User: The target is a DUF3887 domain-containing protein from Pedobacter: MKRIIVVGLLSFISLTSFGQDKKVDELLNRWRDCFNKQDYKSAYELYTLGYKQKVSEGVVTKQMKEVYNMMGKLKSIKFVSYKDYVYKYTFYSKANHIEGDVSIVVSKDYQLGYLSFDSIGGTDDPPPIAN

The starting nanobody, numbered sequentially like the target, is: QVQLQESGGGLVQAGGSLRLSCAASGNITRRMWIGWYRQAPGKEREFVAGIFKKGARYADSVKGRFTISRDNAKNTVYLQMNSLKPEDTAVYYCAAIRFGPSPTYWGQGTQVTVSS

Predicted starting complex, target first:
């Protein structure tokens, strides 16, 4: 087997095995659009039933308001990796020169089980599995 | 559990400077944002500054006067406040914010008073 052909496409081929999923991209883009419009009720509806049983709409609304006030509108979200059930994206905020990471966990029916904006520093705790 | 300790507040004349520190301790995870908020008497708490993987964001009222920075080795976030105005008088809070079932962690606050 020619490793050169597989390795030559590695940056894209690694996306096909454990990587980027277009429906996950679409889910995160829908969440971003809700976030940018400050439509927190619609954003909450993107989450799994299991998540909503643990976290009320009021709590999500408060958390999203706090983050929106800190970071402002999100400009673009680019896929980085899929590893150990976690999708990682980089975002760029419209509040000029802001870049950060977003980690999400997605259920089999393409609902959000978890979403966080990764900070710098600290320990890396695993997010909960969706369902 | 996360503990946030603000320091560096005080009384300062208009045009002066103060540097606030927020030392974070406990089970700090990389999934927590640390930023600065303030609350003036009779007003709601408002965002002041946040620091990210790359770049920083400021409320319009403080742009060009305040600078946020971070020392990752010390888990400490700083707010350098220059050209202070009486309108900057408030209790300043740092917060560690995350999504999910965990609460937002707030420090106790530090008073900044700017006299004319």
């Amino acid at each position: 087997m020619k490793r050169i052909i597989v390795v030559g496409l590695l940056s894209f081929i690694s996306l096909t095995s454990f990587g980027q999923d277009k429906k996950v991209d679409e889910l995160l883009n829908r969440w971003r659009d809700c976030f940018n419009k400050q439509d927190y009720k619609s954003a909450y509806e993107l989450y799994t039933l299991g998540y909503k049983q643990k976290v009320s709409e009021g709590v999500v609304t408060k958390q999203m308001k706090e983050v929106y006030n800190m970071m402002g509108k999100l400009k673009s979200i680019k896929f980085v990796s899929y590893k150990d059930y976690v999708y990682k994206y980089t975002f760029y905020s419209k509040a000029n020169h802001i870049e950060g990471d977003v980690s999400i966990v997605v259920s089999k029916d393409y609902q959000l089980g978890y979403l966080s904006f990764d900070s710098i520093g600290g320990t890396d705790d695993p997010p909960p599995i969706a369902n | 559990q996360v503990q946030l300790q603000e320091s560096g507040g005080g009384l300062v004349q208009a045009g002066g400077s103060l540097r606030l520190s927020c030392a974070a301790s406990g089970n700090i995870t990389r999934r927590m944002w640390i930023g600065w908020y303030r609350q003036a008497p009779g007003k709601e708490r408002e965002f002041v500054a946040g620091i990210f993987k790359k770049g920083a964001r400021y409320a319009d009222s403080v742009k060009g006067r305040f600078t946020i920075s971070r020392d990752n080795a010390k888990n400490t976030v700083y707010l350098q406040m220059n050209s202070l105005k009486p309108e900057d008088t408030a209790v300043y809070y740092c917060a560690a914010i995350r999504f999910g079932p965990s609460p937002t962690y707030w420090g106790q606050g530090t008073q900044v008073t700017v006299s004319s």

Expert: Every structure and binding change here comes from a model's assessment of each variant's interface, not from measurement.

User: What happens with isoleucine in place of the nanobody's Thr29, tyrosine in place of Phe52, valine in place of Gly55 and leucine in place of Gly100?

Expert: This design is predicted to impair binding severely. Originally, Thr29 in CDR1 rests on target Asp125, Phe52 in CDR2 lies against target Met70, Met71 and Ile98, and Gly100 in CDR3 hydrogen-bonds through its backbone to target Gln63. The variant has no reliable pose, so the cause is unclear.

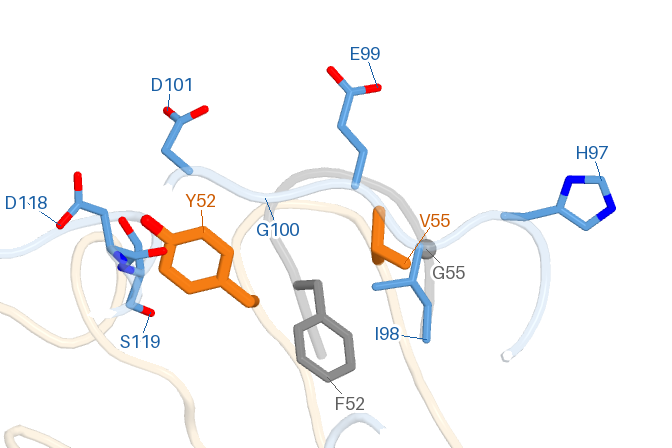
Tyrosine in place of Phe52 and valine in place of Gly55, overlaid on the baseline pose near target His97 and Ile98, with old side chains gray, new ones orange and target residues blue. In every panel, a dashed line is a polar contact in that particular model; a bond that most other predictions lack is treated as absent in the text.

User: And aspartate in place of Gly50, methionine in place of Phe52, proline in place of Gly55 and aspartate in place of Ser102?

Expert: It underperforms the starting baseline badly in silico, again without a dependable pose. Gly50 grazes target Met70, so aspartate might put charge against a greasy surface, while proline restricts the CDR2 backbone. None of the four can be singled out.

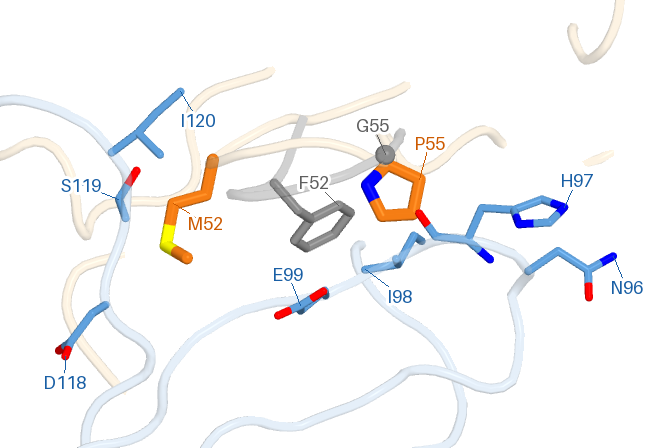
Methionine in place of Phe52 and proline in place of Gly55, overlaid on the baseline pose near target Ile98 and Glu99.

User: What about asparagine in place of Arg31 and glycine in place of Phe52?

Expert: The pair is predicted to diminish binding sharply, and the model cannot place the nanobody with confidence. Arg31 in CDR1 forms salt bridges with target Asp118, Asp124 and Asp125, which neutral asparagine cannot make. Glycine removes the ring at 52. Either loss could matter.

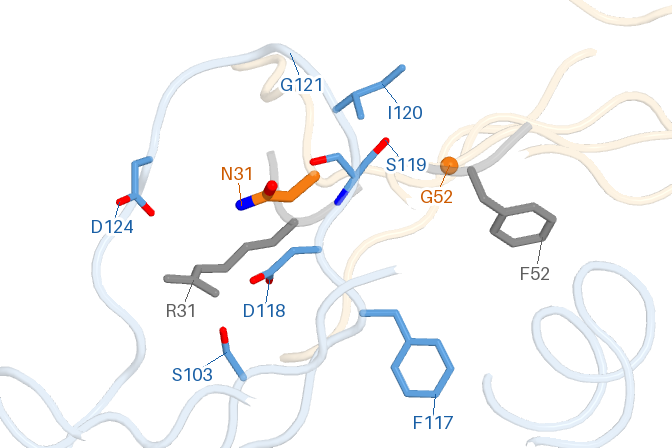
Asparagine in place of Arg31 and glycine in place of Phe52, overlaid on the baseline pose near target Asp118 and Asp124.

User: Next, serine in place of Arg31, tyrosine in place of Phe52, arginine in place of Lys54 and asparagine in place of Arg57?

Expert: In silico, this underperforms by a wide margin. Besides changing 31 and 52, it alters two CDR2 contacts: Lys54 pairs with target Glu99, and Arg57 hydrogen-bonds to the backbone of target Asn69 and Met70. No trustworthy pose shows what replaces them.

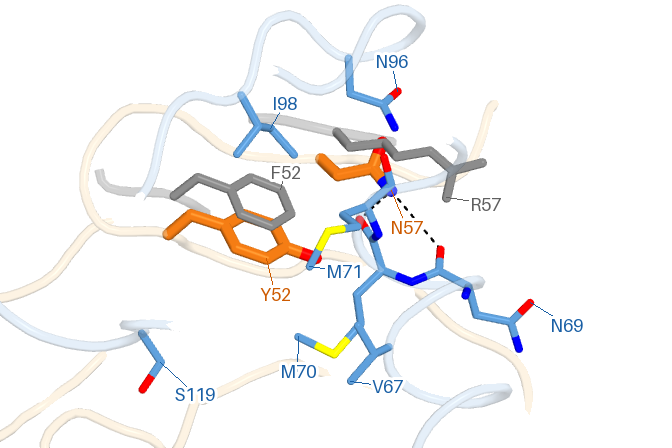
Asparagine in place of Arg57 and tyrosine in place of Phe52, near target Asn69, Met70 and Ile98.

User: How about aspartate in place of Thr29, phenylalanine in place of Trp33, leucine in place of Gly50 and isoleucine in place of Pro103?

Expert: These mutations are predicted to boost binding, and the design becomes the baseline. Leu50 packs against target Met70, which glycine only brushes. Phe33 in CDR1 keeps tryptophan's contacts with target Phe117, Asp118 and Ser119, but gives up both methionines and a hydrogen bond. Asp29 and Ile103 make no lasting contact.

Elsewhere, the nanobody's Arg31 trades a hydrogen bond to target Ser103 for one to Tyr114, its Ser102 gains one to target Glu66, and its Arg30 loses a salt bridge to target Asp124. Leucine may suit the nonpolar methionine, but the credit belongs to the set.

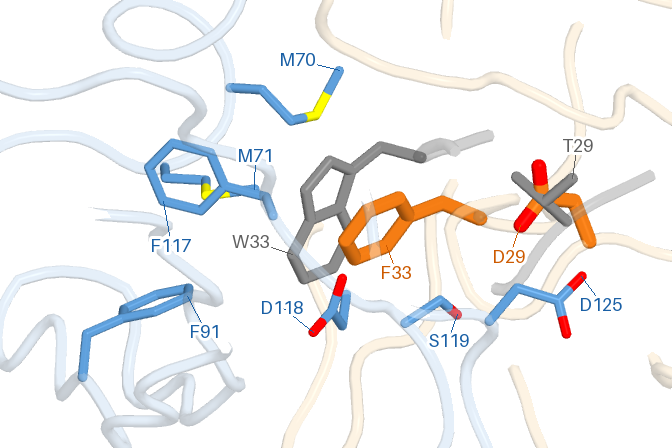
Phenylalanine in place of Trp33 and aspartate in place of Thr29, with target Met70, Phe117 and Asp125.

User: From there, asparagine in place of Arg31, tryptophan in place of Phe33, arginine in place of Lys54 and serine in place of Gly55?

Expert: Binding is predicted to be greatly impaired, and the pose is uncertain. The baseline's contacts from Arg31 to target Tyr114 and Ser116 are at stake, and tryptophan might crowd the new Leu50, but the causes cannot be separated.

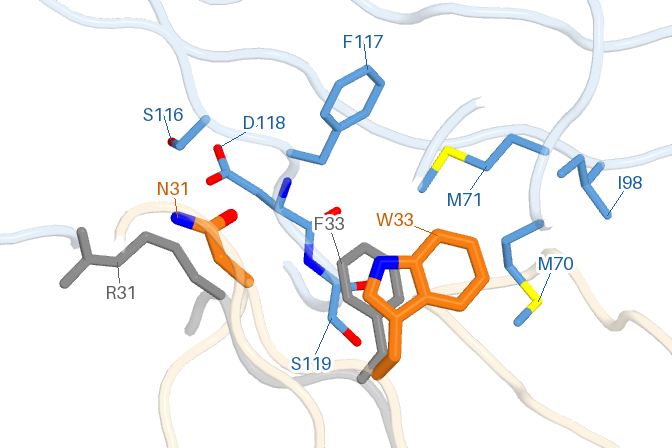
Tryptophan in place of Phe33 and asparagine in place of Arg31, overlaid on the baseline pose near target Ser116 and Phe117.

User: What about just arginine in place of Lys54 and asparagine in place of Arg57?

Expert: That underperforms the baseline in silico. Arg54 keeps all of lysine's contacts with target Glu99. Asn57 retains the hydrogen bond to the backbone of target Met70, but loses the one to Asn69 and the packing on Met70 and Asn96. The shorter side chain is the likelier cause.

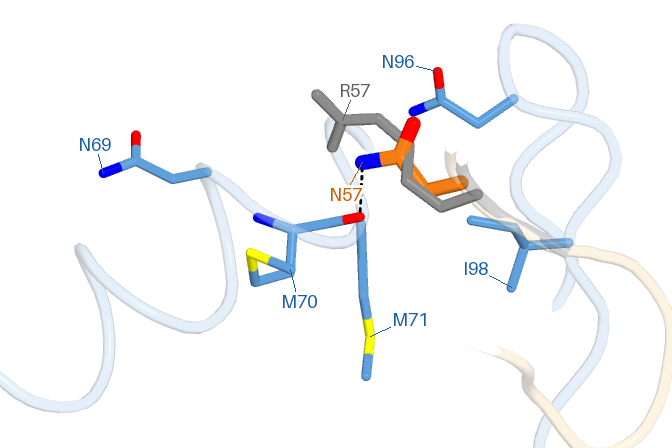
Asparagine in place of Arg57, beside target Asn69, Met70 and Asn96.

User: And asparagine in place of Arg31 with arginine in place of Lys54?

Expert: This is predicted to diminish binding greatly. Asn31 loses the hydrogen bond to target Tyr114 and only skims Ser116 through Ser119. Arg54 keeps the salt bridge to target Glu99 with less packing, and the nanobody's framework Arg70 leaves target Ile120. Arginine's reach at 31 looks important, though it is not isolated.

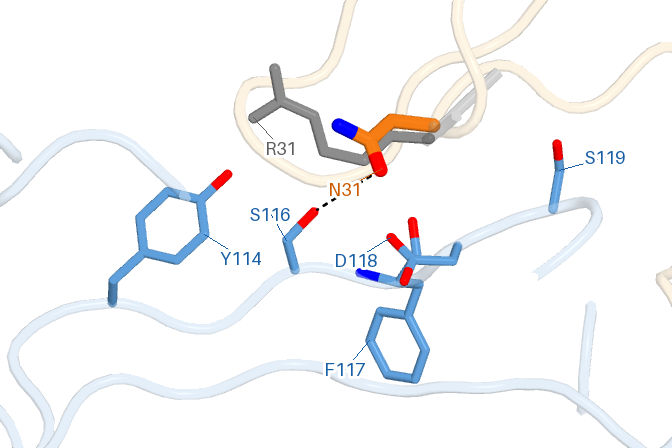
Asparagine in place of Arg31, near target Tyr114 and Ser116.

User: Suppose we have asparagine in place of both Arg31 and Arg57, serine in place of Gly100 and glutamate in place of Ile103?

Expert: The combination is predicted to impair binding. Asn31 again makes only glancing contact, and the nanobody's Ser102 loses its bond to target Glu66. Asn57 keeps its packing here and hydrogen-bonds to target Asn96, while Ser100 and Glu103 contribute little contact. The contacts leave unclear why this drop is milder than the previous one.

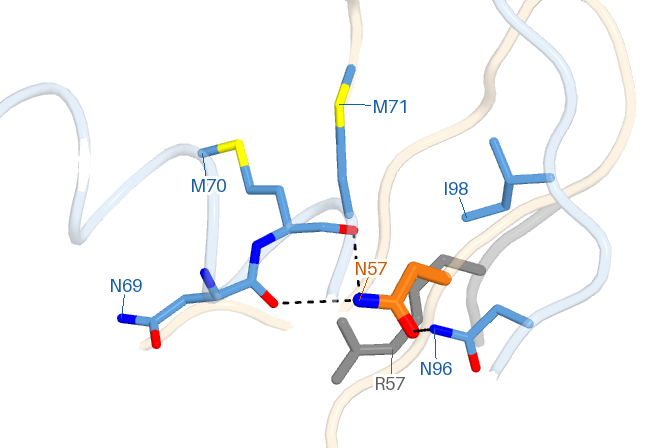
Asparagine in place of Arg57, with target Met70 and Asn96.

User: What does serine in place of Gly100 do alone?

Expert: It outperforms the baseline in silico and is carried forward. In the baseline, this CDR3 glycine only brushes target Gln63, whereas serine hydrogen-bonds to it. A small polar side chain seems to suit the spot, and the gain belongs to this one mutation.

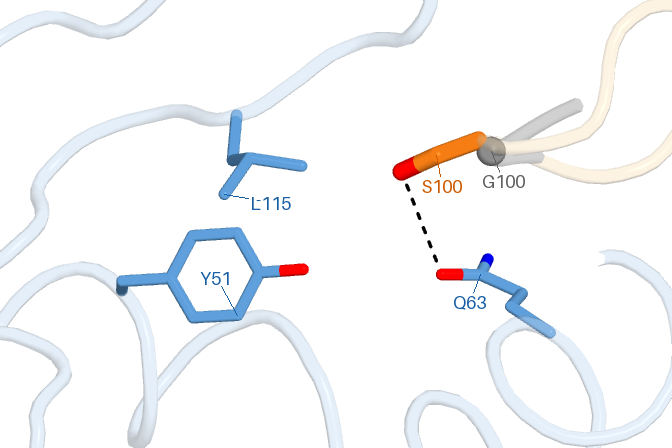
Serine in place of Gly100, near target Gln63 and Leu115.

User: And tryptophan in place of Phe52?

Expert: This single mutation is predicted to diminish binding drastically, leaving no credible pose. Phenylalanine sits against target Met71 and Ile98, and the larger ring may not fit. Designs with tyrosine, methionine or glycine here also fare poorly, though with other mutations present, suggesting a need for phenylalanine's particular shape.

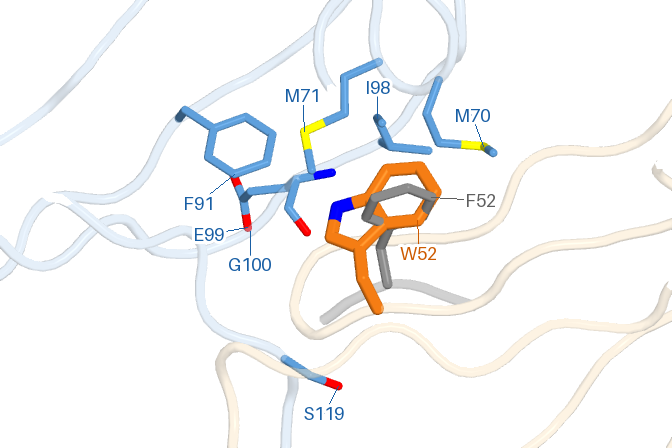
Tryptophan in place of Phe52, overlaid on the baseline pose near target Met71 and Ile98.

User: How about valine in place of Ile97 and threonine in place of Ser100?

Expert: Together they are predicted to improve binding, giving a new baseline. Thr100 exchanges the hydrogen bond to target Gln63 for packing on Ser116, perhaps helped by its extra methyl group. Neither residue at 97 in CDR3 makes steady contact. The nanobody's Ile28 and Lys53 also gain packing on target Gly122 and Ile120, respectively. Neither mutation can claim the gain alone.

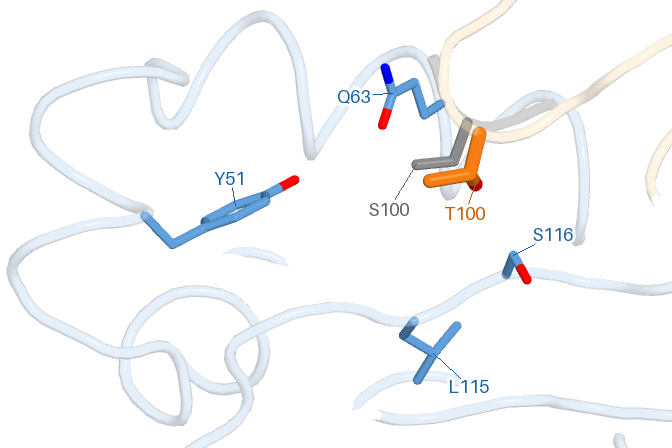
Threonine in place of Ser100, with target Gln63 and Ser116.

User: What about serine in place of Gly55?

Expert: It underperforms heavily in silico, with no reliable pose. Gly55 only grazes target His97 and Ile98, so lost contacts hardly explain this. CDR2 may need a backbone shape that glycine adopts easily, or may lack room for a side chain. Either would fit the valine and proline designs too.

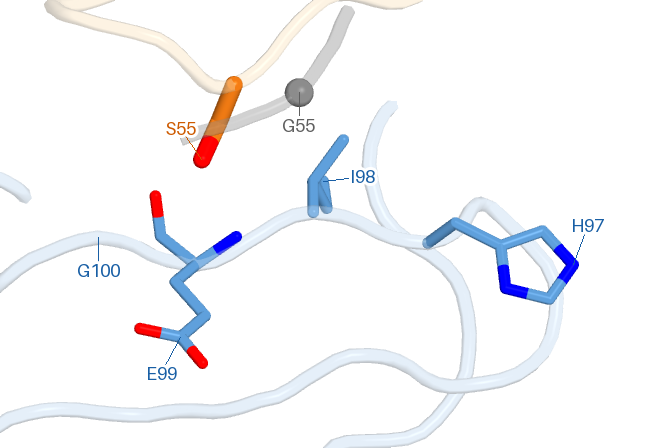
Serine in place of Gly55, overlaid on the baseline pose near target His97 and Ile98.

User: And glycine in place of Arg31 with asparagine in place of Arg57?

Expert: Binding is predicted to diminish steeply. Gly31 loses the contacts with target Tyr114 and Ser116. Asn57 gives up packing on target Asn96, and its new hydrogen bonds to target Lys94 and the Met70 backbone evidently do not make up for the losses.

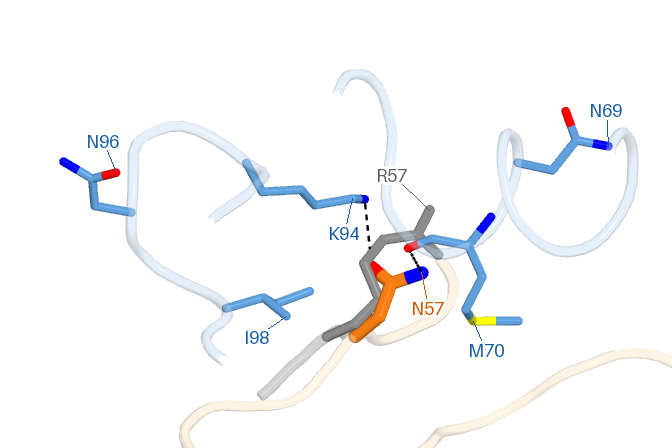
Asparagine in place of Arg57, near target Met70, Lys94 and Asn96.

User: What about asparagine in place of Arg57 and serine in place of Thr100?

Expert: This underperforms in silico, so the baseline stays. Asn57 gains a hydrogen bond to the backbone of target Met70 but leaves Asn96. Ser100 loses the packing on target Ser116 without recovering the bond to Gln63. Both may contribute.

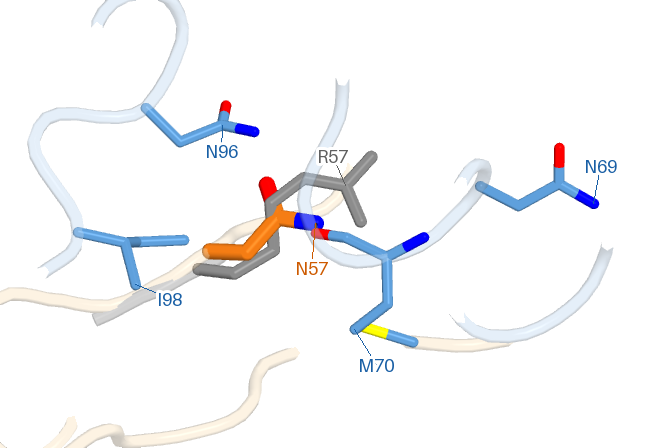
Asparagine in place of Arg57, beside target Met70 and Asn96.

User: Which design is best overall, and what does this target want?

Expert: The best carries Asp29, Phe33, Leu50, Val97, Thr100 and Ile103. It far outperforms the starting nanobody in silico, with a confidently modelled interface.

Its sequence is: QVQLQESGGGLVQAGGSLRLSCAASGNIDRRMFIGWYRQAPGKEREFVALIFKKGARYADSVKGRFTISRDNAKNTVYLQMNSLKPEDTAVYYCAAVRFTPSITYWGQGTQVTVSS

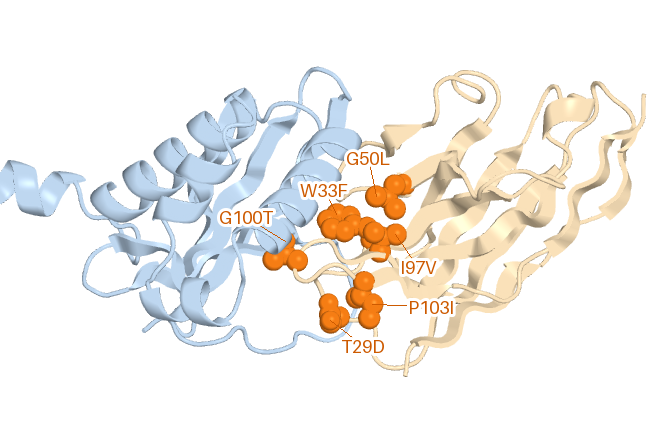
The whole final complex, with the target pale blue, the nanobody pale orange and side chains that differ from the start as orange spheres.

The predictions favor nonpolar cover for the target's helical patch of Val67, Met70 and Met71, supplied by the nanobody's Phe47, Leu50, Phe52 and Phe99, with Phe33 against target Phe117. They also favor positive side chains facing the acidic strand residues: the nanobody's Arg30, Lys53 and Lys54 pair with target Asp118, Asp101 and Glu99, respectively, supported by backbone hydrogen bonds from CDR1 and CDR2.

Nanobody position 31 appears to need arginine's reach toward target Tyr114 and Ser116, and position 100 suits a small hydroxyl-bearing residue, threonine in the best design. The clearest things to avoid are tryptophan at 52 and serine at 55, where phenylalanine and glycine are favored. Shortening Arg31 or Arg57 also looks unfavorable, although those mutations only ever appear alongside others.